Engineer: The target is the ribosomal protein S18 acetylase RimI from Bacilli, possibly just one domain of it: MNMRACMESDLEVCSDIFVNVFCEEPWNEAWTPETALKYLKDYYHTPGFTGILAAENQDIIGFIFGVKRRWWSGDEFFINEMCVRSDKQSKGVGKQLMHYLLKTTDAETISLLTDRGLPAETFYKRNGFNEIERLMFLSREV

The starting design is a 93-residue minibinder: HIDKEIVVRILKRALIELLRSGEAEGVSDEDREKLLAILESPGLDADEMLAFFKEMLEEYADPMFQASDAVDDSPEYSEEEKDQVDAFFMEVI

Predicted starting complex, target first:
Amino acid sequence: MNMRACMESDLEVCSDIFVNVFCEEPWNEAWTPETALKYLKDYYHTPGFTGILAAENQDIIGFIFGVKRRWWSGDEFFINEMCVRSDKQSKGVGKQLMHYLLKTTDAETISLLTDRGLPAETFYKRNGFNEIERLMFLSREV
Amino acid sequence: HIDKEIVVRILKRALIELLRSGEAEGVSDEDREKLLAILESPGLDADEMLAFFKEMLEEYADPMFQASDAVDDSPEYSEEEKDQVDAFFMEVI
């Protein structure tokens, strides 16, 4: 398994992996290949984007997409999406992706949002992430 | 803070089980036998075994992280024990 930077030509494969993972339990999200590809392309074209791919023999098996922000207290990397191909889960791919990010990033913090009570919460906590209890995530319909 | 005895006991067992199952990725049959001989050696203390684990992270990252996931997924270990193994992997970054 080797890690490499995401290029735009990789996004079709990444979107297929994304759909396969997030349309199933426990997320049950209503993505199509077309809507997922547009979603991932938007992050790819965001200033400060970095995508890390895990590959076996040039087959993409997982990725981390994030955006670096130049915050006043130090650079911050916000993970937008993290995904491991369904047939490669529970084989250390997610931990290897995270280990590579931690080893190579020049950011002072890594941040994300994830659902309470789903498997990703456990994964991130085991990888050293802590909840920031003083913050609230607020939303409103328009 | 890592409890070396906990990490060695748990990670060594997970690696032996992974290697014996034949599911360790990127490990030849020859290397599997060499790694098992070292892991099963009665002569290595905890510090020596931890040094060996660090060497394996450099040369056999795939099976090391497979073993890490196997520990986290096992109902045999407490959350505290799993945290000790995870802390080892985070410290060697």

How does it sit on the target?

Analyst: Every structure and effect here is computed, and none is confirmed by experiment. The binder docks mainly through helices 4 and 5. Helix 4 lies along the target's Ser90 to Gly92 loop and the helix bearing Lys95, Gln96 and His99. Helix 5 faces target Arg126 and Asn127. Each mutant is compared with the baseline, meaning the best design so far.

Engineer: Binder Met90, on helix 5, rests against target Asn127. Does M90L improve or worsen binding?

Analyst: It is predicted to improve it, so M90L enters the baseline. Leucine keeps the same contact. Its shorter, less flexible side chain may settle there more easily.

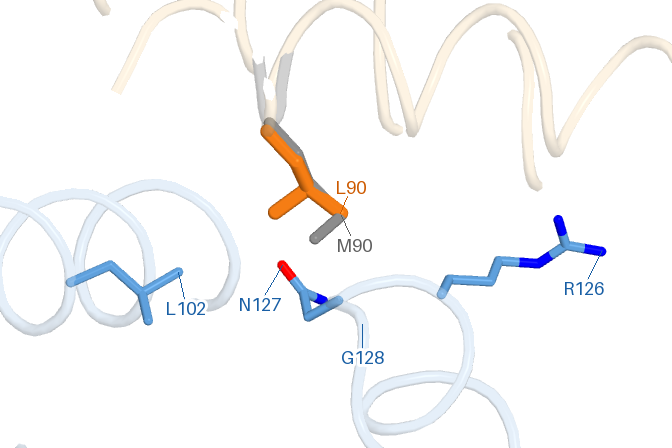
M90L near target Leu102, Arg126 and Asn127, with the old side chain gray, the new one orange and target residues blue. Throughout, dashed lines are the polar contacts of just the one model drawn; the text follows the consensus of the predictions, so the two can differ.

Engineer: Binder Asp62, on helix 4, touches target Met1 and hydrogen-bonds to its backbone and to target Gln96. Does D62E give the target a stronger partner?

Analyst: No, a weaker one by prediction, so aspartate stays. Glutamate holds on to Met1 but loses the Gln96 bond and sits near the target's negative Glu56. The extra length probably misplaces its carboxylate.

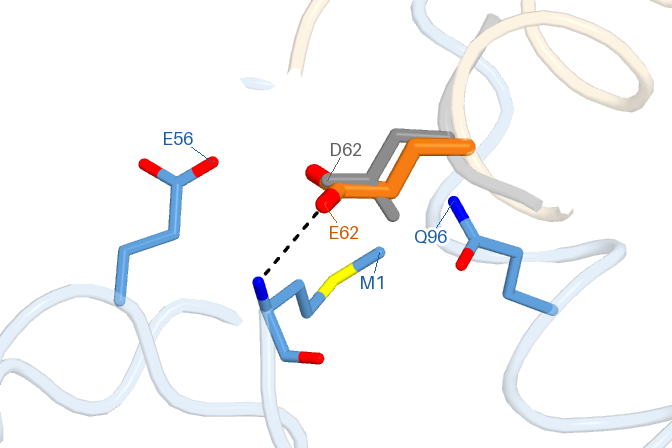
D62E with target Met1, Glu56 and Gln96.

Engineer: Binder Asp69, on helix 4, touches target Ser90 and Gly92, hydrogen-bonds to the backbone of Lys91 and Gly92, and forms a salt bridge with Lys95. Does D69E reduce binding?

Analyst: No, predicted binding holds, and the baseline is unchanged. Glutamate keeps the loop contacts but loses the salt bridge. New contacts may compensate: binder Glu25 pairs with target Lys91, and binder Ser68 leans on target Lys95.

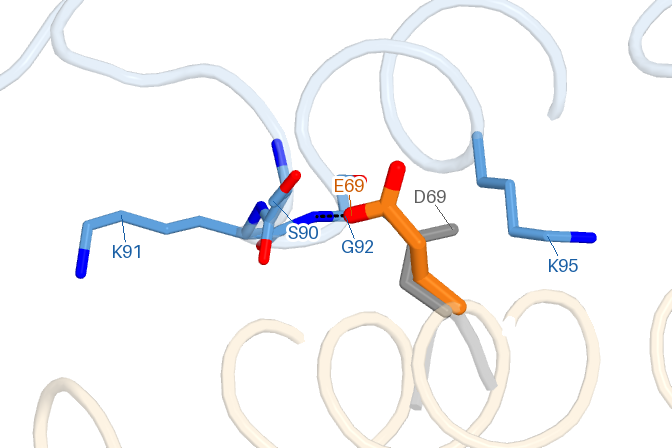
D69E with target Ser90, Lys91, Gly92 and Lys95.

Engineer: Binder Asp86, on helix 5, forms salt bridges with target Lys95 and Arg126. Does D86Q make a better or a worse binder?

Analyst: A better one in the predictions, and D86Q is carried forward. Glutamine lies against both residues and adds a hydrogen bond to target Asn127, while binder Ser68 gains a backbone hydrogen bond with Lys95. Reach and hydrogen bonding seem to matter more here than charge.

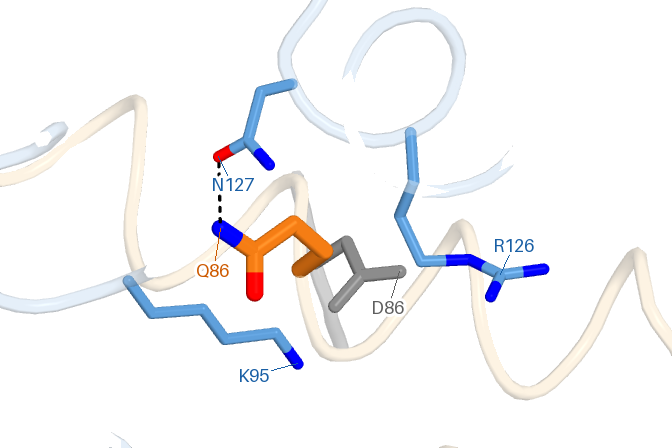
D86Q with target Lys95, Arg126 and Asn127.

Engineer: Binder Asp83, also on helix 5, has a salt bridge with target Arg126. Does D83T improve or worsen binding?

Analyst: It worsens predicted binding greatly. Threonine makes no lasting contact with the target, which suggests that the lost charge pair is important.

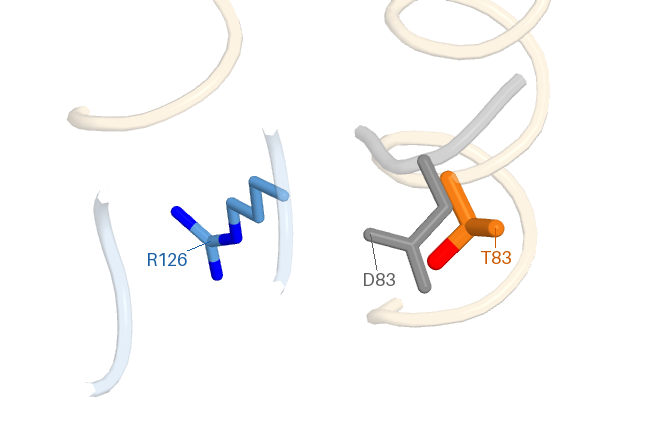
D83T with target Arg126.

Engineer: Binder Asp69 still bonds to the target's loop backbone and pairs with its Lys95. Does D69Q give a stronger partner than the baseline?

Analyst: Yes, a stronger one as modelled, and it becomes the baseline. Glutamine gives up those bonds and lies across target Ser90, Lys91, Gly92 and Lys95. Binder Ser68 and Asp72 now press against Lys95, though Ser68 loses its backbone bond and binder Gln86 its packing there. The broader fit plausibly outweighs the losses.

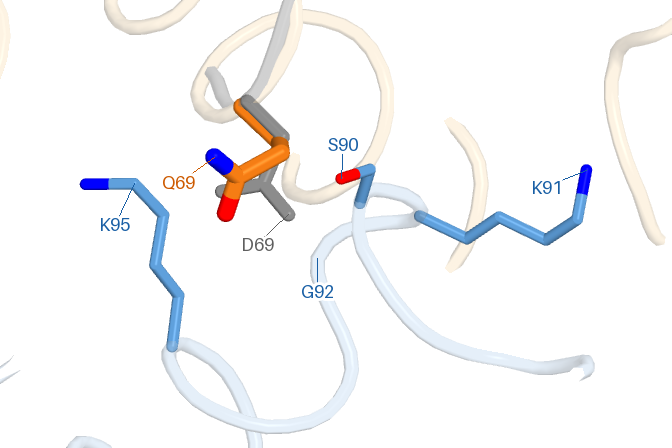
D69Q with target Ser90, Lys91, Gly92 and Lys95.

Engineer: Binder Asp73, on helix 4, only grazes target Ser90. Does D73Q reduce binding?

Analyst: Yes, predicted binding falls sharply, and the mutant cannot be placed reliably on the target. So faint a contact does not explain the loss.

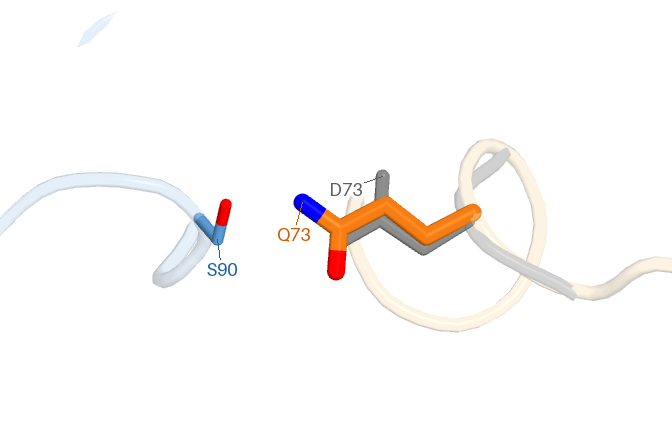
D73Q laid onto the earlier design's pose, beside target Ser90.

Engineer: Binder Met64, on helix 4, has no consistent contact with the target. Does M64L make a better or a worse binder?

Analyst: Neither; it is predicted to stay comparable, so the baseline stands. Leucine does not engage the target either. Elsewhere, binder Glu25 and Gln66 gain contacts with target Lys91, and binder Phe65 loses touch with target Gly92.

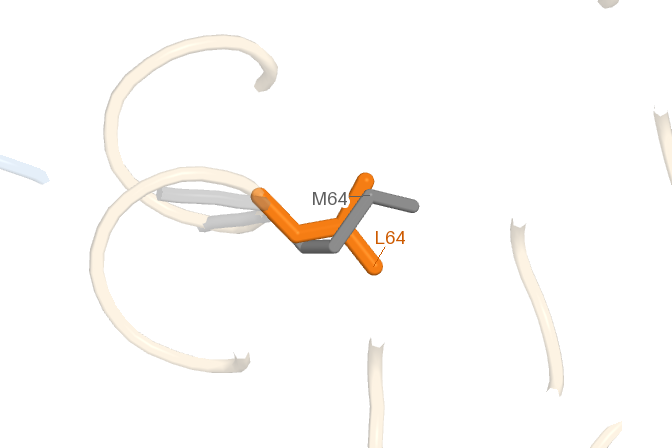
M64L, with no target residue close enough to draw.

Engineer: Binder Lys82, on helix 5, lies against target Arg126. Does the charge reversal K82D improve or worsen binding?

Analyst: It worsens computed binding by a wide margin. Aspartate does form a salt bridge with Arg126, but binder Glu79 loses its own, and binder Asp72 stops packing against target Lys95. Another carboxylate in this already acidic patch may disturb the existing pairs.

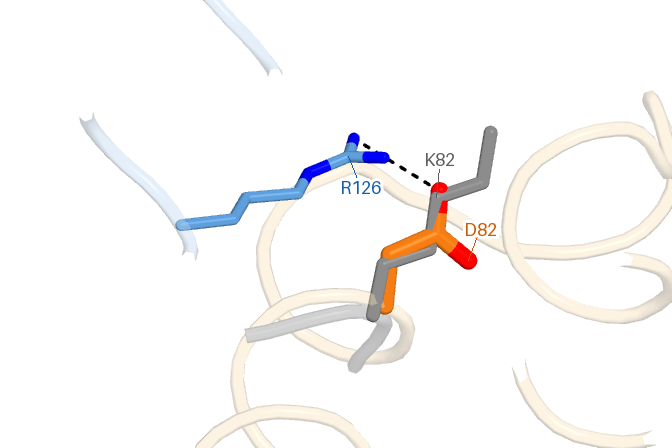
K82D with target Arg126.

Engineer: Binder Asp45 sits in a loop with no regular target contact. Does D45S give the target a stronger partner?

Analyst: No, an equivalent one by prediction, and it is not kept. Serine also stays off the interface, which probably explains the indifference.

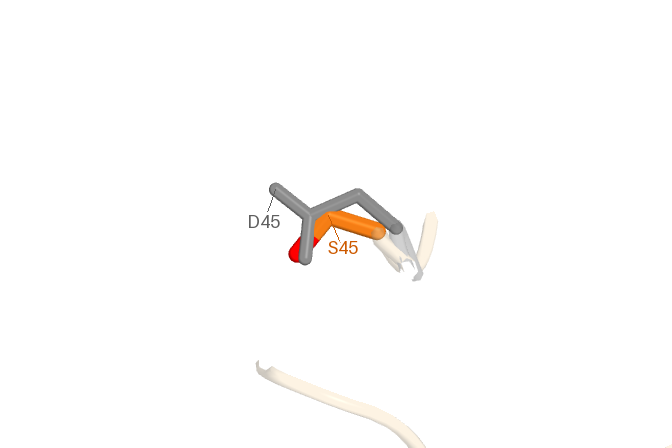
D45S, with no target residue near enough to show.

Engineer: Back at binder Asp83, which pairs with target Arg126, does D83M reduce binding?

Analyst: Yes, the predicted reduction is large, and no dependable bound arrangement emerges. Long, hydrophobic methionine and small, polar threonine both lack the negative charge, so that is the likely common cause.

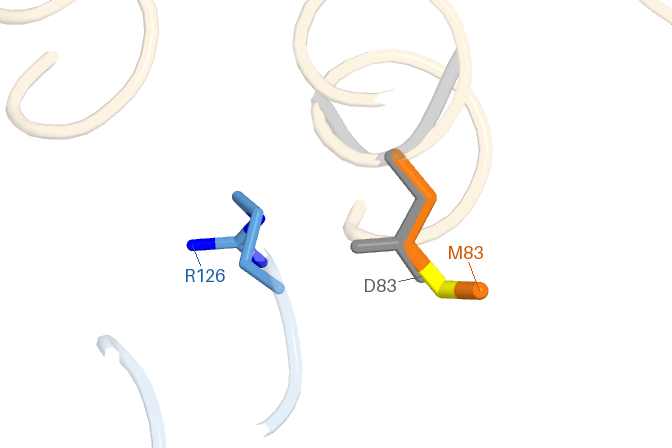
D83M laid onto the earlier design's pose, beside target Arg126.

Engineer: Binder Met64 remains out of steady contact, and binder Val92, on helix 5, just brushes target His99. Does M64L/V92S make a better or a worse binder?

Analyst: A better one, the predictions say, and both mutations join the baseline. Neither new residue holds a target contact. The shifts seen with M64L recur, and binder Asp62 comes near target Glu56, a like charge. Since M64L alone is neutral, V92S appears to matter, by itself or in combination, but the contacts do not show why.

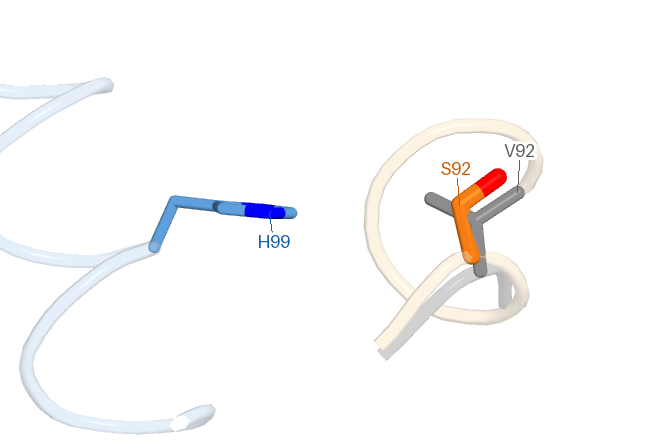
V92S with target His99.

Engineer: On helix 4, binder Ser68 hydrogen-bonds to target Lys95, and binder Asp72 forms salt bridges with target Lys95 and Arg126. Does S68A/D72Y improve or worsen binding?

Analyst: It worsens modelled binding severely, leaving the docking uncertain. Removing two polar partners of Lys95 is a plausible cause, as is tyrosine's bulk, but the two mutations' effects cannot be separated.

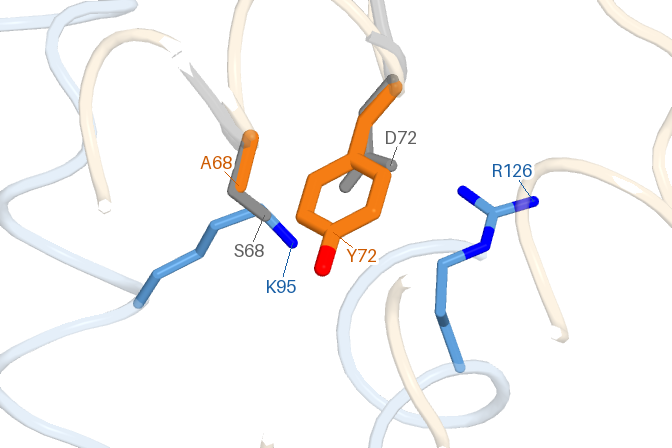
S68A/D72Y laid onto the earlier design's pose, with target Lys95 and Arg126.

Engineer: Binder Asp62 bonds to target Met1 and Gln96. Binder Gln86 now hydrogen-bonds to target Lys95 and Asn127 and rests on Arg126. Does D62I/Q86Y give a stronger partner?

Analyst: No, it is expected to be a far weaker one, with no trustworthy placement. Both mutations put more hydrophobic side chains at hydrogen-bonding sites, and either or both could be responsible.

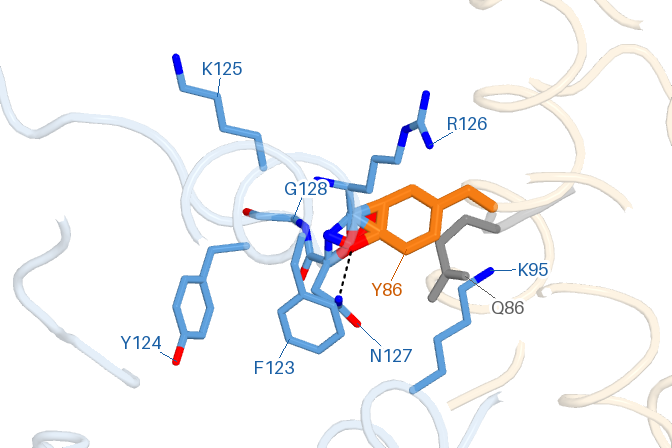
Q86Y with target Lys95 and the stretch from Phe123 to Gly128.

Engineer: Binder Gln69 covers the target's Ser90 to Gly92 loop and Lys95, while binder Asp83 pairs with target Arg126. Does Q69G/D83N reduce binding?

Analyst: Yes, predicted binding drops steeply. Glycine scarcely reaches Gly92 and Lys95, and asparagine offers Arg126 a hydrogen bond in place of the salt bridge. Binder Asp73 gains a hydrogen bond to target Ser90, evidently too little to compensate. Lost packing, lost charge and glycine's tendency to loosen helices could all contribute.

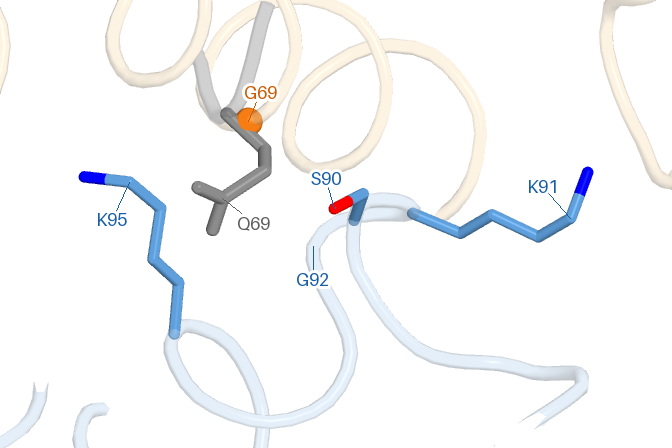
Q69G with target Ser90, Lys91, Gly92 and Lys95.

Engineer: Binder Phe65, on helix 4, sits against target Lys95, Gln96 and His99. The binder's terminal Ile93 meets target His99, Leu102 and Lys103. Does F65L/I93M make a better or a worse binder?

Analyst: A much worse one as computed, without a reliable bound position. Both replacements are hydrophobic, so shape probably matters along this target helix, though neither mutation can be singled out.

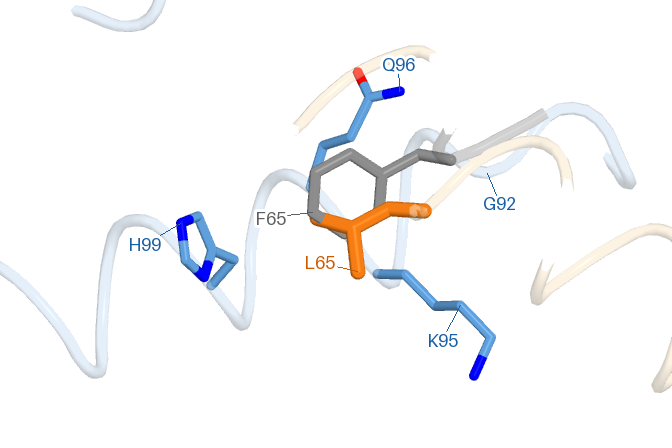
F65L with target Gly92, Lys95, Gln96 and His99.

Engineer: F65H changes only the binder ring that lies on target Lys95, Gln96 and His99. Does it improve or worsen binding?

Analyst: It greatly worsens predicted binding, and the placement is again uncertain. Histidine is smaller and more polar, which suggests that this surface needs phenylalanine's broad, nonpolar face.

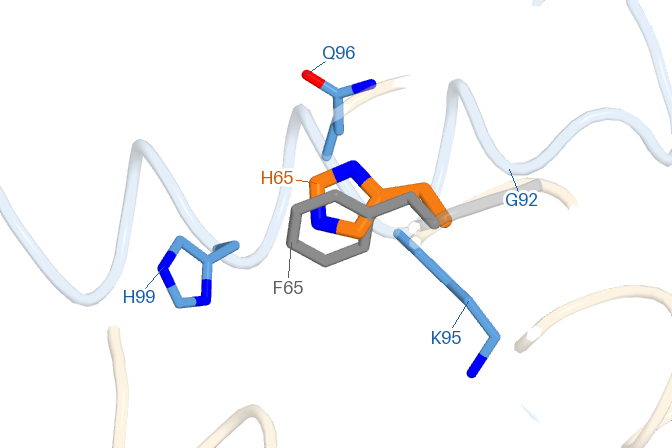
F65H laid onto the earlier design's pose, with target Gly92, Lys95, Gln96 and His99.

Engineer: Binder Glu25, in a loop, pairs with target Lys91 but lies near target Glu56. Binder Ile93 touches target His99, Leu102 and Lys103. Does E25Q/I93V give a stronger partner?

Analyst: No, an equivalent one as modelled, so the baseline stays. Glutamine only skims Glu56 and Lys91, perhaps shedding a repulsion along with an attraction. Valine loses His99 but keeps Leu102 and Lys103. Both mutations may be mild, or their effects may cancel.

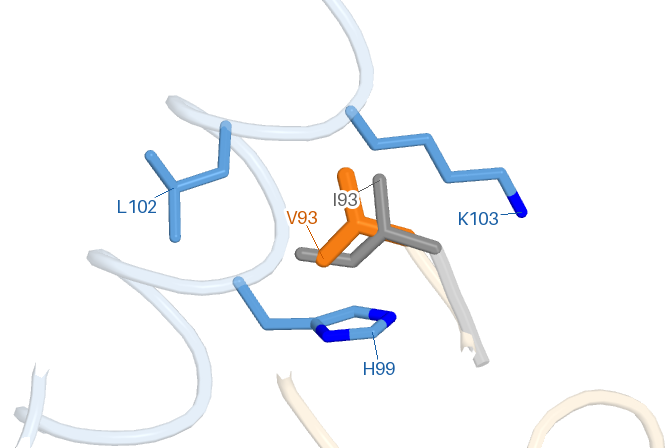
I93V with target His99, Leu102 and Lys103.

Engineer: Binder Asp73 still makes only glancing contact with target Ser90. Does D73H reduce binding?

Analyst: Yes, it heavily reduces predicted binding, and as with glutamine, no convincing complex results. The contacts leave this unexplained, though the aspartate's charge might help at a distance on this basic face of the target.

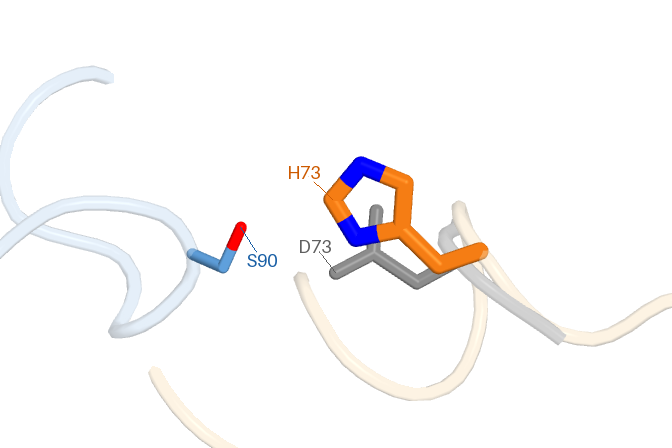
D73H laid onto the earlier design's pose, beside target Ser90.

Engineer: Which design comes out best overall?

Analyst: The one carrying M64L/D69Q/D86Q/M90L/V92S, which has a confidently modelled interface and is predicted to bind far better than the start: HIDKEIVVRILKRALIELLRSGEAEGVSDEDREKLLAILESPGLDADEMLAFFKEMLEEYADPLFQASQAVDDSPEYSEEEKDQVQAFFLESI

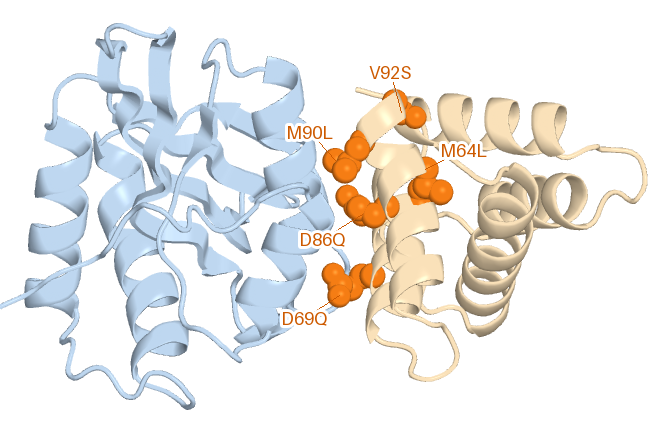
The whole final complex, with the target pale blue, the binder pale orange and side chains that differ from the start as orange spheres.

Engineer: What does this target want from a binder?

Analyst: The predictions favor well-placed acids around target Lys95 and Arg126. Binder Asp83 is the clearest case, with Asp72 and Glu79 also forming salt bridges and Ser68 adding a hydrogen bond. They also favor keeping binder Asp73, despite its minimal contact, and aspartate over glutamate at binder position 62, beside target Met1 and Gln96.

Acids are not preferred everywhere, however. Glutamine does better at binder position 69, across the target's Ser90 to Gly92 loop, and at 86, where it reaches target Asn127. For packing, the predictions favor binder Phe65 against the target helix bearing His99, and binder Leu90 against Asn127. Binder Ile93 covers target Leu102 and Lys103, with valine tolerated there alongside E25Q. Binder Ser92 together with Leu64 helps for reasons that remain unclear.

They argue against removing the charge at binder positions 73 or 83, adding an acid at 82, or putting a smaller, polar ring at 65. They also disfavor the paired hydrophobic replacements at 68 and 72 or at 62 and 86.